Engineer: The target is a type II toxin-antitoxin system RelE/ParE family toxin from Rhodospirillales: MKRPLPLLITETAQNDLADIWAFIAEDNHDAASRLIHEIGERFDPLCQNPEMGPKRDGLSPGLRVCIHRNYAIYYRIIPSGLVILRVLHGARDNTAQFDPK

The starting antibody Fv is: VH: DVQLQESGPSLVKPSQTLSLTCSVTGDSVTSQSWSWIRKFPGNRLEYMGYVTESGSTYYNPSLKSRISITRDTSKNQYYLDLNSVTTEDTATYYCANGDFDYWGQGTLVTVSA VL: DIVLTQSPATLSVTPGNSVSLSCRASQSVSKFLHWYQQKSHESPRLLIKYASTRASGIPSRFSGSGSGTDFTLSINSVETEDFGMYFCQQLLYLPVTFGGGTKLEIK

Co-folded model of the target and the binder:
Amino acid sequence: MKRPLPLLITETAQNDLADIWAFIAEDNHDAASRLIHEIGERFDPLCQNPEMGPKRDGLSPGLRVCIHRNYAIYYRIIPSGLVILRVLHGARDNTAQFDPK
Amino acid sequence: DVQLQESGPSLVKPSQTLSLTCSVTGDSVTSQSWSWIRKFPGNRLEYMGYVTESGSTYYNPSLKSRISITRDTSKNQYYLDLNSVTTEDTATYYCANGDFDYWGQGTLVTVSA
Amino acid sequence: DIVLTQSPATLSVTPGNSVSLSCRASQSVSKFLHWYQQKSHESPRLLIKYASTRASGIPSRFSGSGSGTDFTLSINSVETEDFGMYFCQQLLYLPVTFGGGTKLEIK
């Protein structure tokens, strides 16, 4: 039996979630909270099956993505676990967000 | 408590394959990710790669196709193979767990003709 | 690869005084930075994980701070057992990378 990977979240991803909440909460506080909860619930399946999201190595080495509604959850597998890197609305142009230096 | 111990040859000739074993006690080799790290003379540390709980691997591109990390669940061990070594591969080799809170004692491998 | 620049390269200190060691990342690594101590002929010892969390068994005189690109390891009231090399490690980007180290030595 395989244990789920530990879940890790960057500060940038935490800020992404807060920004999503704030944007929706202008119209509906409860809807904002439900969406953030739903996005968070998607993290558990990813930790159990880390390779389920398609690779996006062209954007950044090791990057993977999982879509929930209109939001892309970007993550990577690192030695310590599964790290959530960004949570972005799918209508944004995200190519510059992951340009390597 | 998890304990890790490296073993293998201390001297390898150029062009040969360096093969090391990490023996794990106190946890299953399938319970987390496991890493290989090396320290060159002059105190430079280099991350070499990992093997995950599922057996998937990651290798540092600096090692290209020379590196292989494998495991044996029945012996509770994981392994490093580094092909085509040169004197520049002389280093102390460490195994470590995924969270890096447990490290082996390190084994010095010298590559010399 | 993410470059971690540690400064100073060598830090001389009288036991009892406090010091700070710097690690600067070439791009943001969030809080995904660990600090290690390595004494001669020993393996690395994890001191601080995720920028600010002391690892198990690490004395409270060690503390870490920072996020993004600038990180600090602080040692309050340095003891003689604290001499050795100190490394930072980022683990957000692959490959995982380490700093060049700071040598802490007796003044």
């Amino acid at each position: 039996m395989k244990r789920p990977l530990p879940l890790l979240i960057t500060e940038t991803a935490q800020n992404d979630l807060a920004d999503i909440w704030a944007f929706i909460a202008e119209d509906n506080h409860d809807a904002a909270s439900r969406l953030i909860h739903e996005i968070g619930e998607r993290f558990d399946p990813l930790c159990q099956n880390p390779e389920m999201g398609p690779k996006r190595d062209g954007l950044s080495p090791g990057l993977r993505v999982c879509i929930h509604r209109n939001y892309a959850i970007y993550y990577r597998i690192i030695p310590s676990g599964l790290v959530i890197l960004r949570v972005l609305h799918g209508a944004r142009d995200n190519t510059a967000q992951f340009d390597p230096k | 408590d998890v304990q890790l111990q490296e073993s293998g040859p201390s001297l390898v000739k150029p062009s040969q394959t360096l093969s090391l074993t990490c023996s794990v006690t106190g946890d299953s080799v399938t319970s987390q990710s496991w890493s290989w790290i090396r320290k060159f003379p002059g105190n430079r540390l280099e991350y070499m790669g990992y093997v995950t709980e599922s057996g998937s691997t990651y290798y540092n591109p600096s090692l290209k196709s020379r590196i292989s990390i494998t495991r044996d669940t029945s012996k509770n061990q994981y392994y490093l193979d580094l092909n085509s070594v040169t004197t520049e591969d002389t280093a102390t080799y460490y195994c470590a767990n995924g969270d890096f809170d447990y490290w082996g004692q390190g084994t010095l491998v010298t590559v010399s003709a | 690869d993410i470059v971690l620049t540690q400064s100073p390269a060598t830090l001389s200190v009288t036991p009892g005084n406090s010091v700070s060691l710097s690690c600067r990342a070439s791009q943001s690594v969030s809080k995904f930075l660990h600090w290690y101590q390595q004494k001669s002929h020993e393996s690395p010892r994890l001191l601080i994980k995720y920028a600010s969390t002391r690892a198990s068994g690490i004395p409270s005189r060690f503390s870490g701070s920072g996020s993004g690109t600038d990180f600090t390891l602080s040692i309050n009231s340095v003891e003689t057992e604290d001499f050795g090399m100190y490394f930072c490690q980022q683990l957000l980007y692959l490959p995982v990378t380490f700093g060049g180290g700071t040598k802490l030595e007796i003044k």

Analyst: All structures and binding changes here are computational predictions, not experimental observations.

Engineer: Numbering sequentially along the heavy chain (HC), light chain (LC) and target, what does LC F32I do?

Analyst: F32, in CDR-L1, rests against target L8, I9, T10, I78 and V83. The swap is predicted to diminish binding sharply. Isoleucine reaches only L8, and contacts elsewhere go too, including HC Y50's hydrogen bond to the target I77 backbone. A smaller, branched side chain probably cannot cover this largely hydrophobic patch. The starting sequence remains the working design.

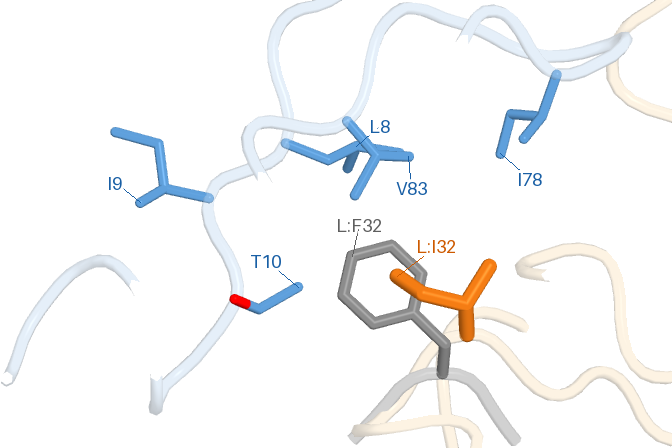
LC F32I beside target L8, I9, T10, I78 and V83, with the old side chain gray, the new one orange and target residues blue. Dashes in these pictures mark polar contacts in a single prediction; the text goes by what most predictions agree on, which may be fewer bonds.

Engineer: What about HC G98I?

Analyst: This CDR-H3 glycine hydrogen-bonds through its backbone to target S80. Isoleucine greatly diminishes predicted binding, so glycine stays. The variant has no reliable placement on the target, which leaves crowding near S80 as only a plausible explanation.

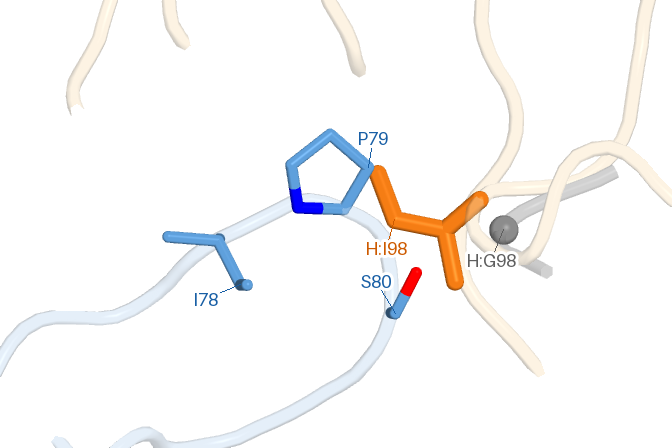
HC G98I laid onto the earlier design's pose, with target I78, P79 and S80.

Engineer: How does HC S31G/D99E fare?

Analyst: S31 in CDR-H1 grazes target R3, and D99 in CDR-H3 grazes target S80. Together the swaps are predicted to boost binding, and this becomes the working design. G31 has no stable contact here and E99 still only brushes S80, so the contacts don't explain the gain, and neither swap can be credited alone.

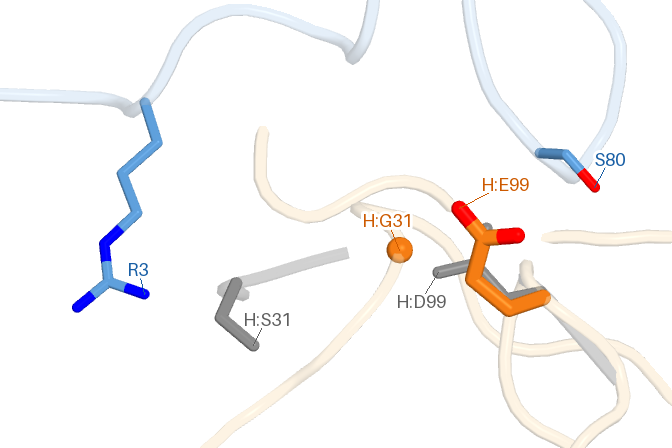
HC S31G/D99E with target R3 and S80.

Engineer: And LC F32L/Y93F?

Analyst: F32 now covers target L8, T10, I78 and V83, while Y93 in CDR-L3 lightly touches target R76, D99 and P100. The pair is predicted to diminish binding and is dropped. L32 merely skims L8, I78 and V83, and F93 skims R76 and P100. Looser packing at position 32 is the likelier cause, though this design doesn't separate the swaps.

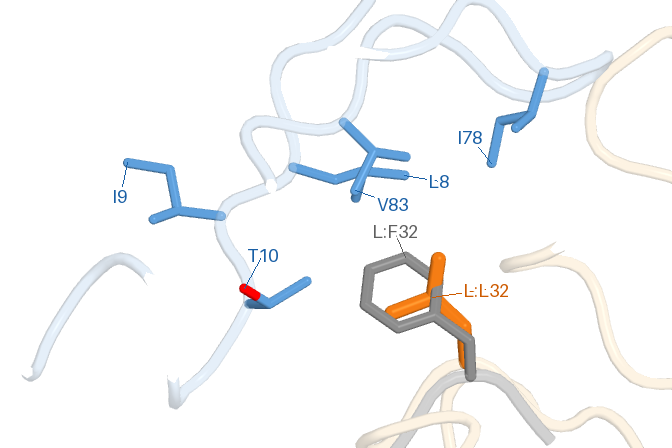
LC F32L with target L8, I9, T10, I78 and V83.

Engineer: What happens with LC L92R?

Analyst: L92 in CDR-L3 lies against target T10, V83 and L85, and its backbone hydrogen-bonds to target R76. Arginine is predicted to diminish binding severely, so leucine is retained. The resulting pose is uncertain, but a long, positive side chain may be ill suited to a greasy surface beside another arginine.

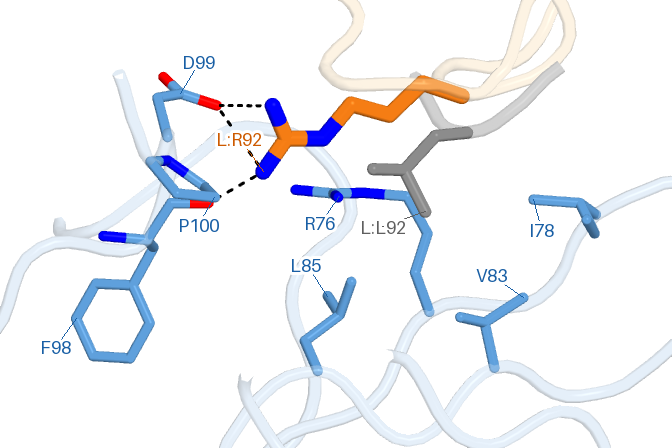
LC L92R among target residues including R76, V83 and L85.

Engineer: What does LC F32M give?

Analyst: It replaces the ring lying across target L8, T10, I78 and V83. Predicted binding diminishes, and F32 stays. Methionine makes only glancing contact with L8 and I78, and LC S67 loses its hydrogen bond to target E11. Taken with isoleucine and leucine, this suggests that the patch needs a broad, flat ring as well as hydrophobicity.

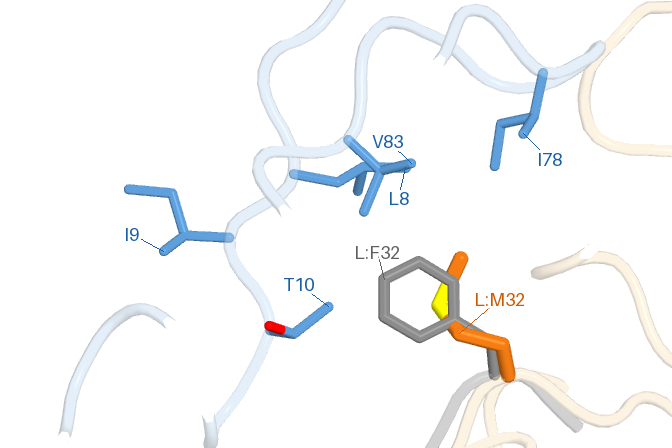
LC F32M with target L8, I9, T10, I78 and V83.

Engineer: How about HC E53Y/G98P?

Analyst: E53 in CDR-H2 just reaches target R3, and G98 makes its backbone bonds to target S80. This design is predicted to diminish binding and is set aside. Y53 finds no lasting partner. P98 keeps a hydrogen bond to S80 but loses the backbone-to-backbone one, and HC Y50 comes off target I78. Proline's rigid backbone and missing amide hydrogen could be responsible, but so could the tyrosine.

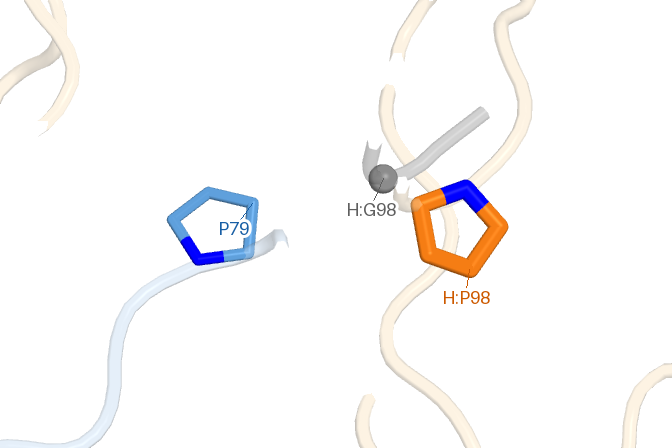
HC G98P with target P79.

Engineer: What is the effect of HC S35F?

Analyst: S35 in CDR-H1 has only marginal contact with target P79. Phenylalanine is predicted to diminish binding by a wide margin, so serine remains. No dependable pose emerges; possibly the ring has no room among the antibody residues already surrounding P79.

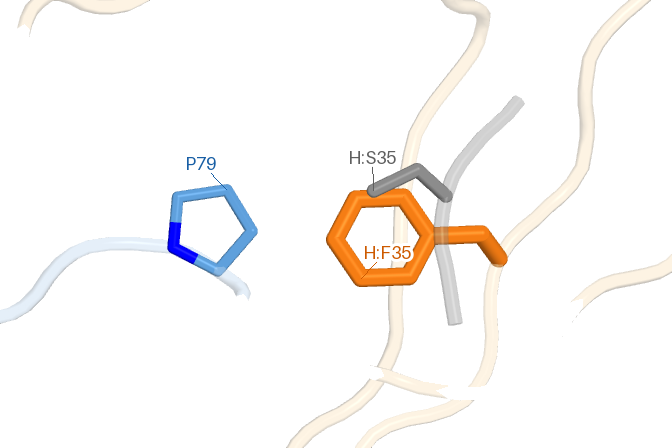
HC S35F with target P79.

Engineer: And LC Y50D?

Analyst: This CDR-L2 tyrosine brushes target L8 and S80. The swap diminishes predicted binding and is not kept. Aspartate makes no consistent contact, and hydrogen bonds from HC G98 to target S80 and from LC S67 to target E11 are lost. The tyrosine may help seat its neighbors despite touching little itself.

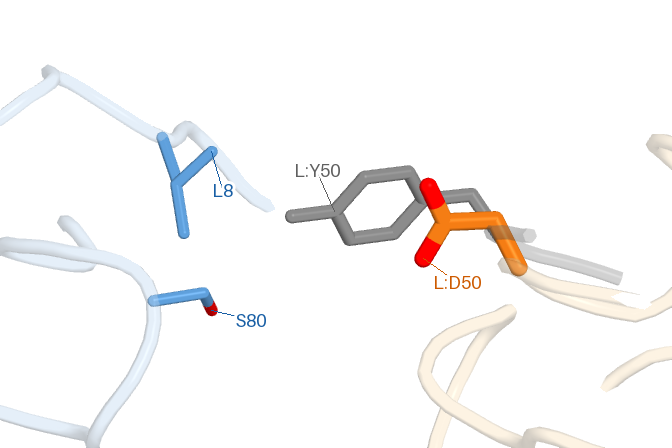
LC Y50D with target L8 and S80.

Engineer: What comes of LC Y50G/L92F?

Analyst: LC Y50 skims target L8 and S80, while L92 sits on target T10, V83 and L85 and bonds to R76. The combination is predicted to diminish binding steeply, leaving the working design unchanged. G50 has no stable contact, and F92 keeps the backbone bond to R76 but packs against L85 alone. HC Y50 loses its I77 hydrogen bond and I78 packing on the target, and HC G98 loses a bond to S80, although LC L94 gains target P79. The interface seems to shift, and either swap could contribute.

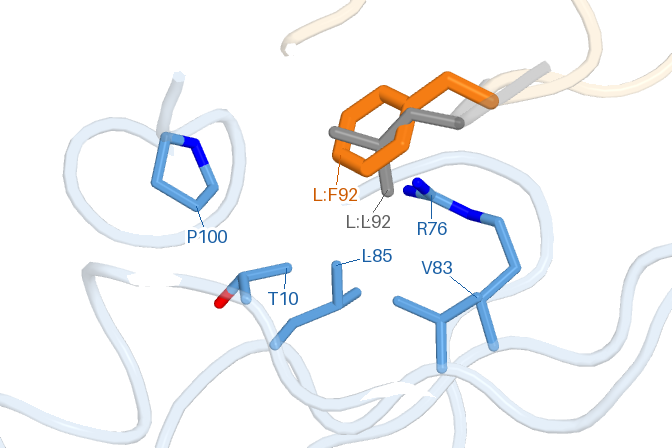
LC L92F with target T10, R76, V83, L85 and P100.

Engineer: How does HC E53Q do?

Analyst: E53 has just its faint contact with target R3. Glutamine is predicted to boost binding and joins the working design. It settles against target L5, probably because a neutral amide is easier than a charged carboxylate to place beside a hydrophobic side chain.

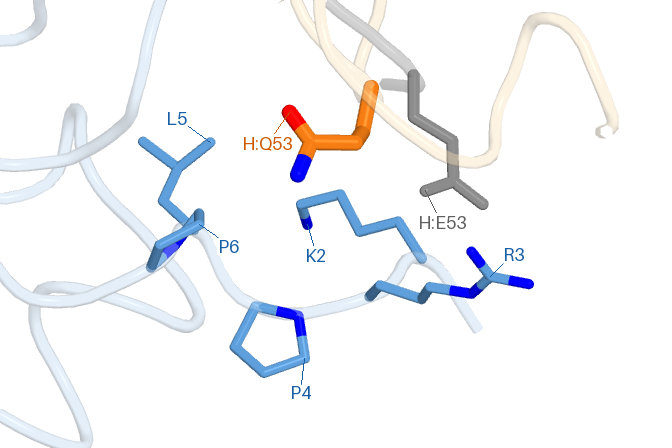
HC E53Q with target K2 through P6.

Engineer: And HC Q53K at the same position?

Analyst: Q53 leans on target L5. With lysine, predicted binding diminishes, so glutamine stays. Lysine touches both target R3 and L5 and hydrogen-bonds to the P4 backbone, so the contacts alone don't explain the loss. Its positive charge near target K2 and R3 may cost more than they return.

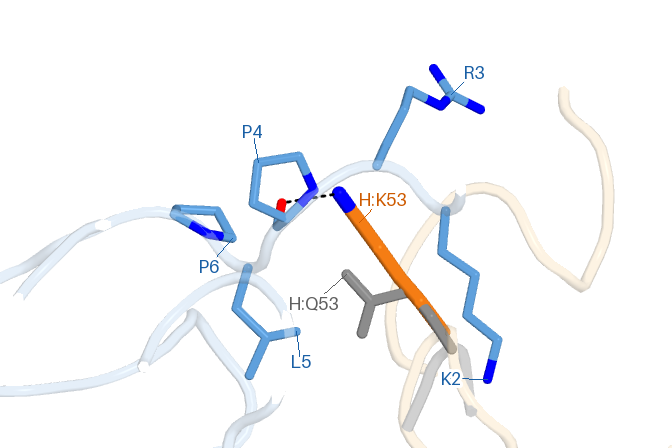
HC Q53K with target K2 through P6.

Engineer: What about LC L94F?

Analyst: L94 in CDR-L3 rests against target R76. The swap is predicted to diminish binding and is discarded. Phenylalanine holds no steady contact. HC S33 gains a hold on target P79 and HC Y58 on target E51, but HC Y50 stops packing against target I77, and LC S30 and K31 let go of target E11. The larger ring may fit poorly and tilt the antibody.

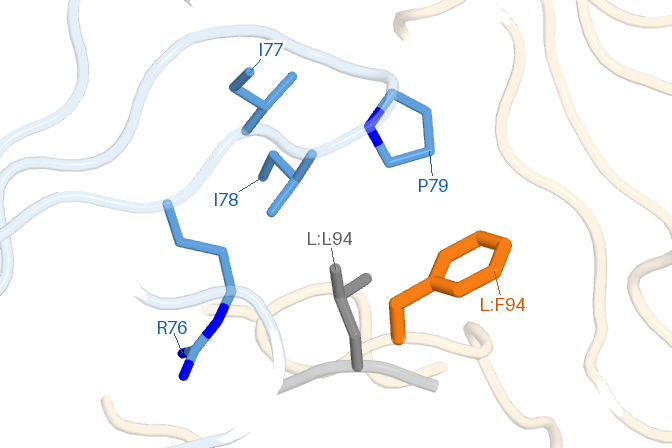
LC L94F with target R76, I77, I78 and P79.

Engineer: What does LC S30E do?

Analyst: S30 in CDR-L1 hydrogen-bonds to the backbone of target E11. Glutamate boosts predicted binding and is carried into the working design. It packs against target T10 and E11, and hydrogen-bonds to the E11 and T12 backbones and the T12 side chain. A carboxylate suits the exposed amides at the start of a helix. That apparently outweighs the nearby negative charge of E11, along with the loss of LC K31 and S67 contacts with E11 and of LC F32 packing against target I9.

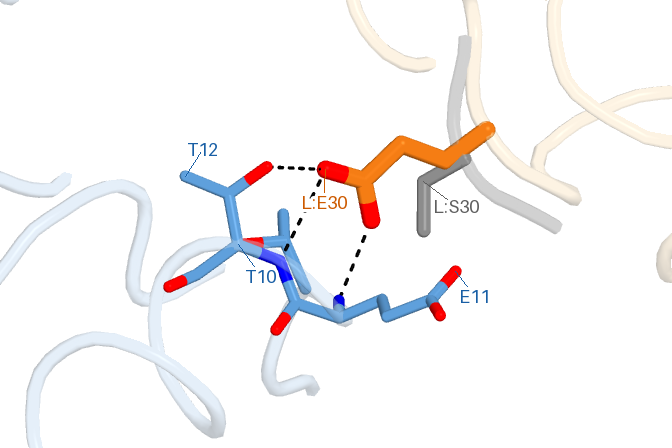
LC S30E with target T10, E11 and T12.

Engineer: How does HC D27R turn out?

Analyst: D27 in CDR-H1 forms a salt bridge with target R3. The swap is predicted to leave binding about the same, and the working design keeps aspartate. Arginine has no persistent target contact, which suggests that the bridge adds little overall.

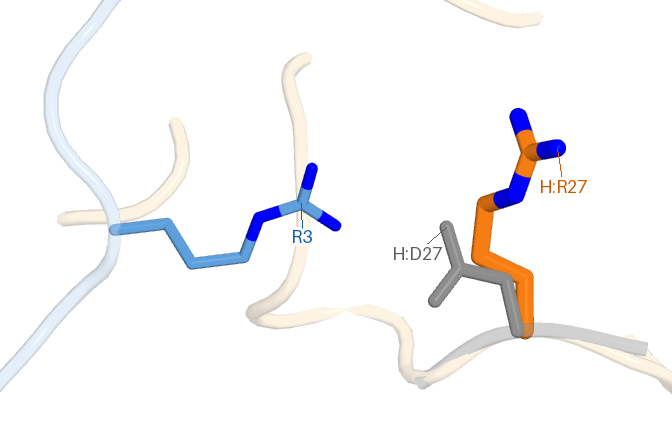
HC D27R with target R3.

Engineer: And LC E30R?

Analyst: E30 lies against target T10 and E11 and hydrogen-bonds to E11 and T12. Arginine is predicted to diminish binding greatly, so glutamate stays. R30 keeps T10 and a bond to T12, but gives up the helix backbone bonds and reaches toward target F98 and P100. LC Y93 gains target R76 and D99, while HC Y50 loses target I77 and I78. Arginine's side chain cannot accept hydrogen bonds from the helix amides, and its reach may pull the interface out of position.

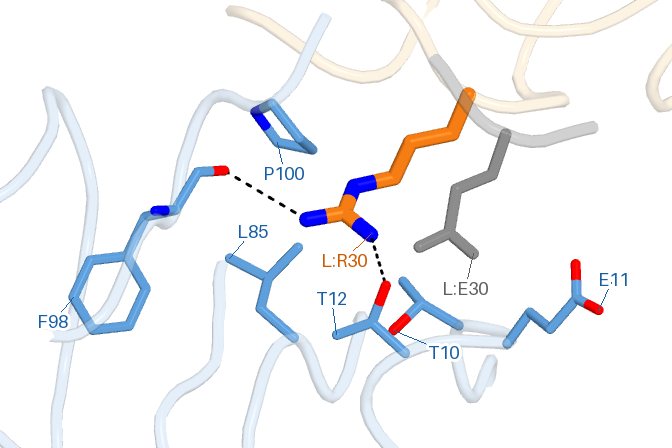
LC E30R with target T10, E11, T12, L85, F98 and P100.

Engineer: Which design is best overall?

Analyst: The one with HC S31G/E53Q/D99E and LC S30E. These swaps together are predicted to boost binding greatly over the start, with a confidently modelled interface. In that complex, HC G31's backbone also hydrogen-bonds to target R3, and HC Q53 bonds to the target P4 backbone. Its sequence is: VH: DVQLQESGPSLVKPSQTLSLTCSVTGDSVTGQSWSWIRKFPGNRLEYMGYVTQSGSTYYNPSLKSRISITRDTSKNQYYLDLNSVTTEDTATYYCANGEFDYWGQGTLVTVSA VL: DIVLTQSPATLSVTPGNSVSLSCRASQSVEKFLHWYQQKSHESPRLLIKYASTRASGIPSRFSGSGSGTDFTLSINSVETEDFGMYFCQQLLYLPVTFGGGTKLEIK

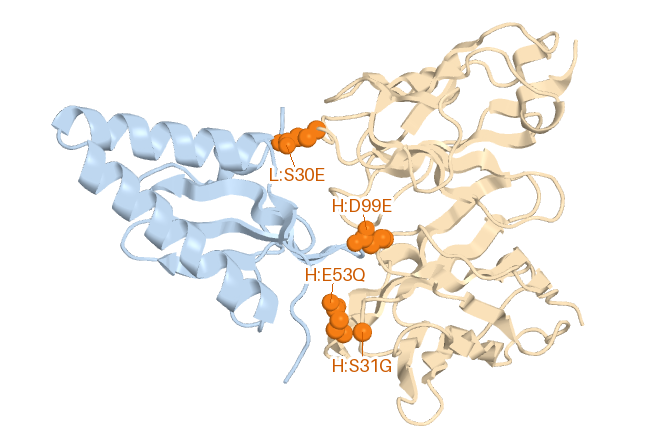
The whole final complex, with the target pale blue, the binder pale orange and side chains that differ from the start as orange spheres.

Engineer: So what does this target want from a binder?

Analyst: The predictions favor a close fit around target R76 through S80. HC Y47, Y50 and F100 and LC V96 surround P79 with aromatic and aliphatic side chains, HC Y50 bonds to the I77 backbone, and LC L91 meets I78. Glycine at HC 98 supplies backbone bonds to S80, and leucines at LC 92 and 94 engage R76.

Beside that core, they favor phenylalanine at LC 32 over the target's L8, I78 and V83 patch, glutamate at LC 30 to bond with the helix at target E11 and T12, and neutral glutamine at HC 53 against target L5. HC G31 and E99 are supported only as a pair.

They argue against aliphatic replacements at LC 32, bulk at HC 35, HC 98 or LC 94, removing the LC Y50 ring, and positive charge at LC 30, LC 92 or HC 53. Extra contacts do not guarantee better predicted binding, especially when those around the core are lost.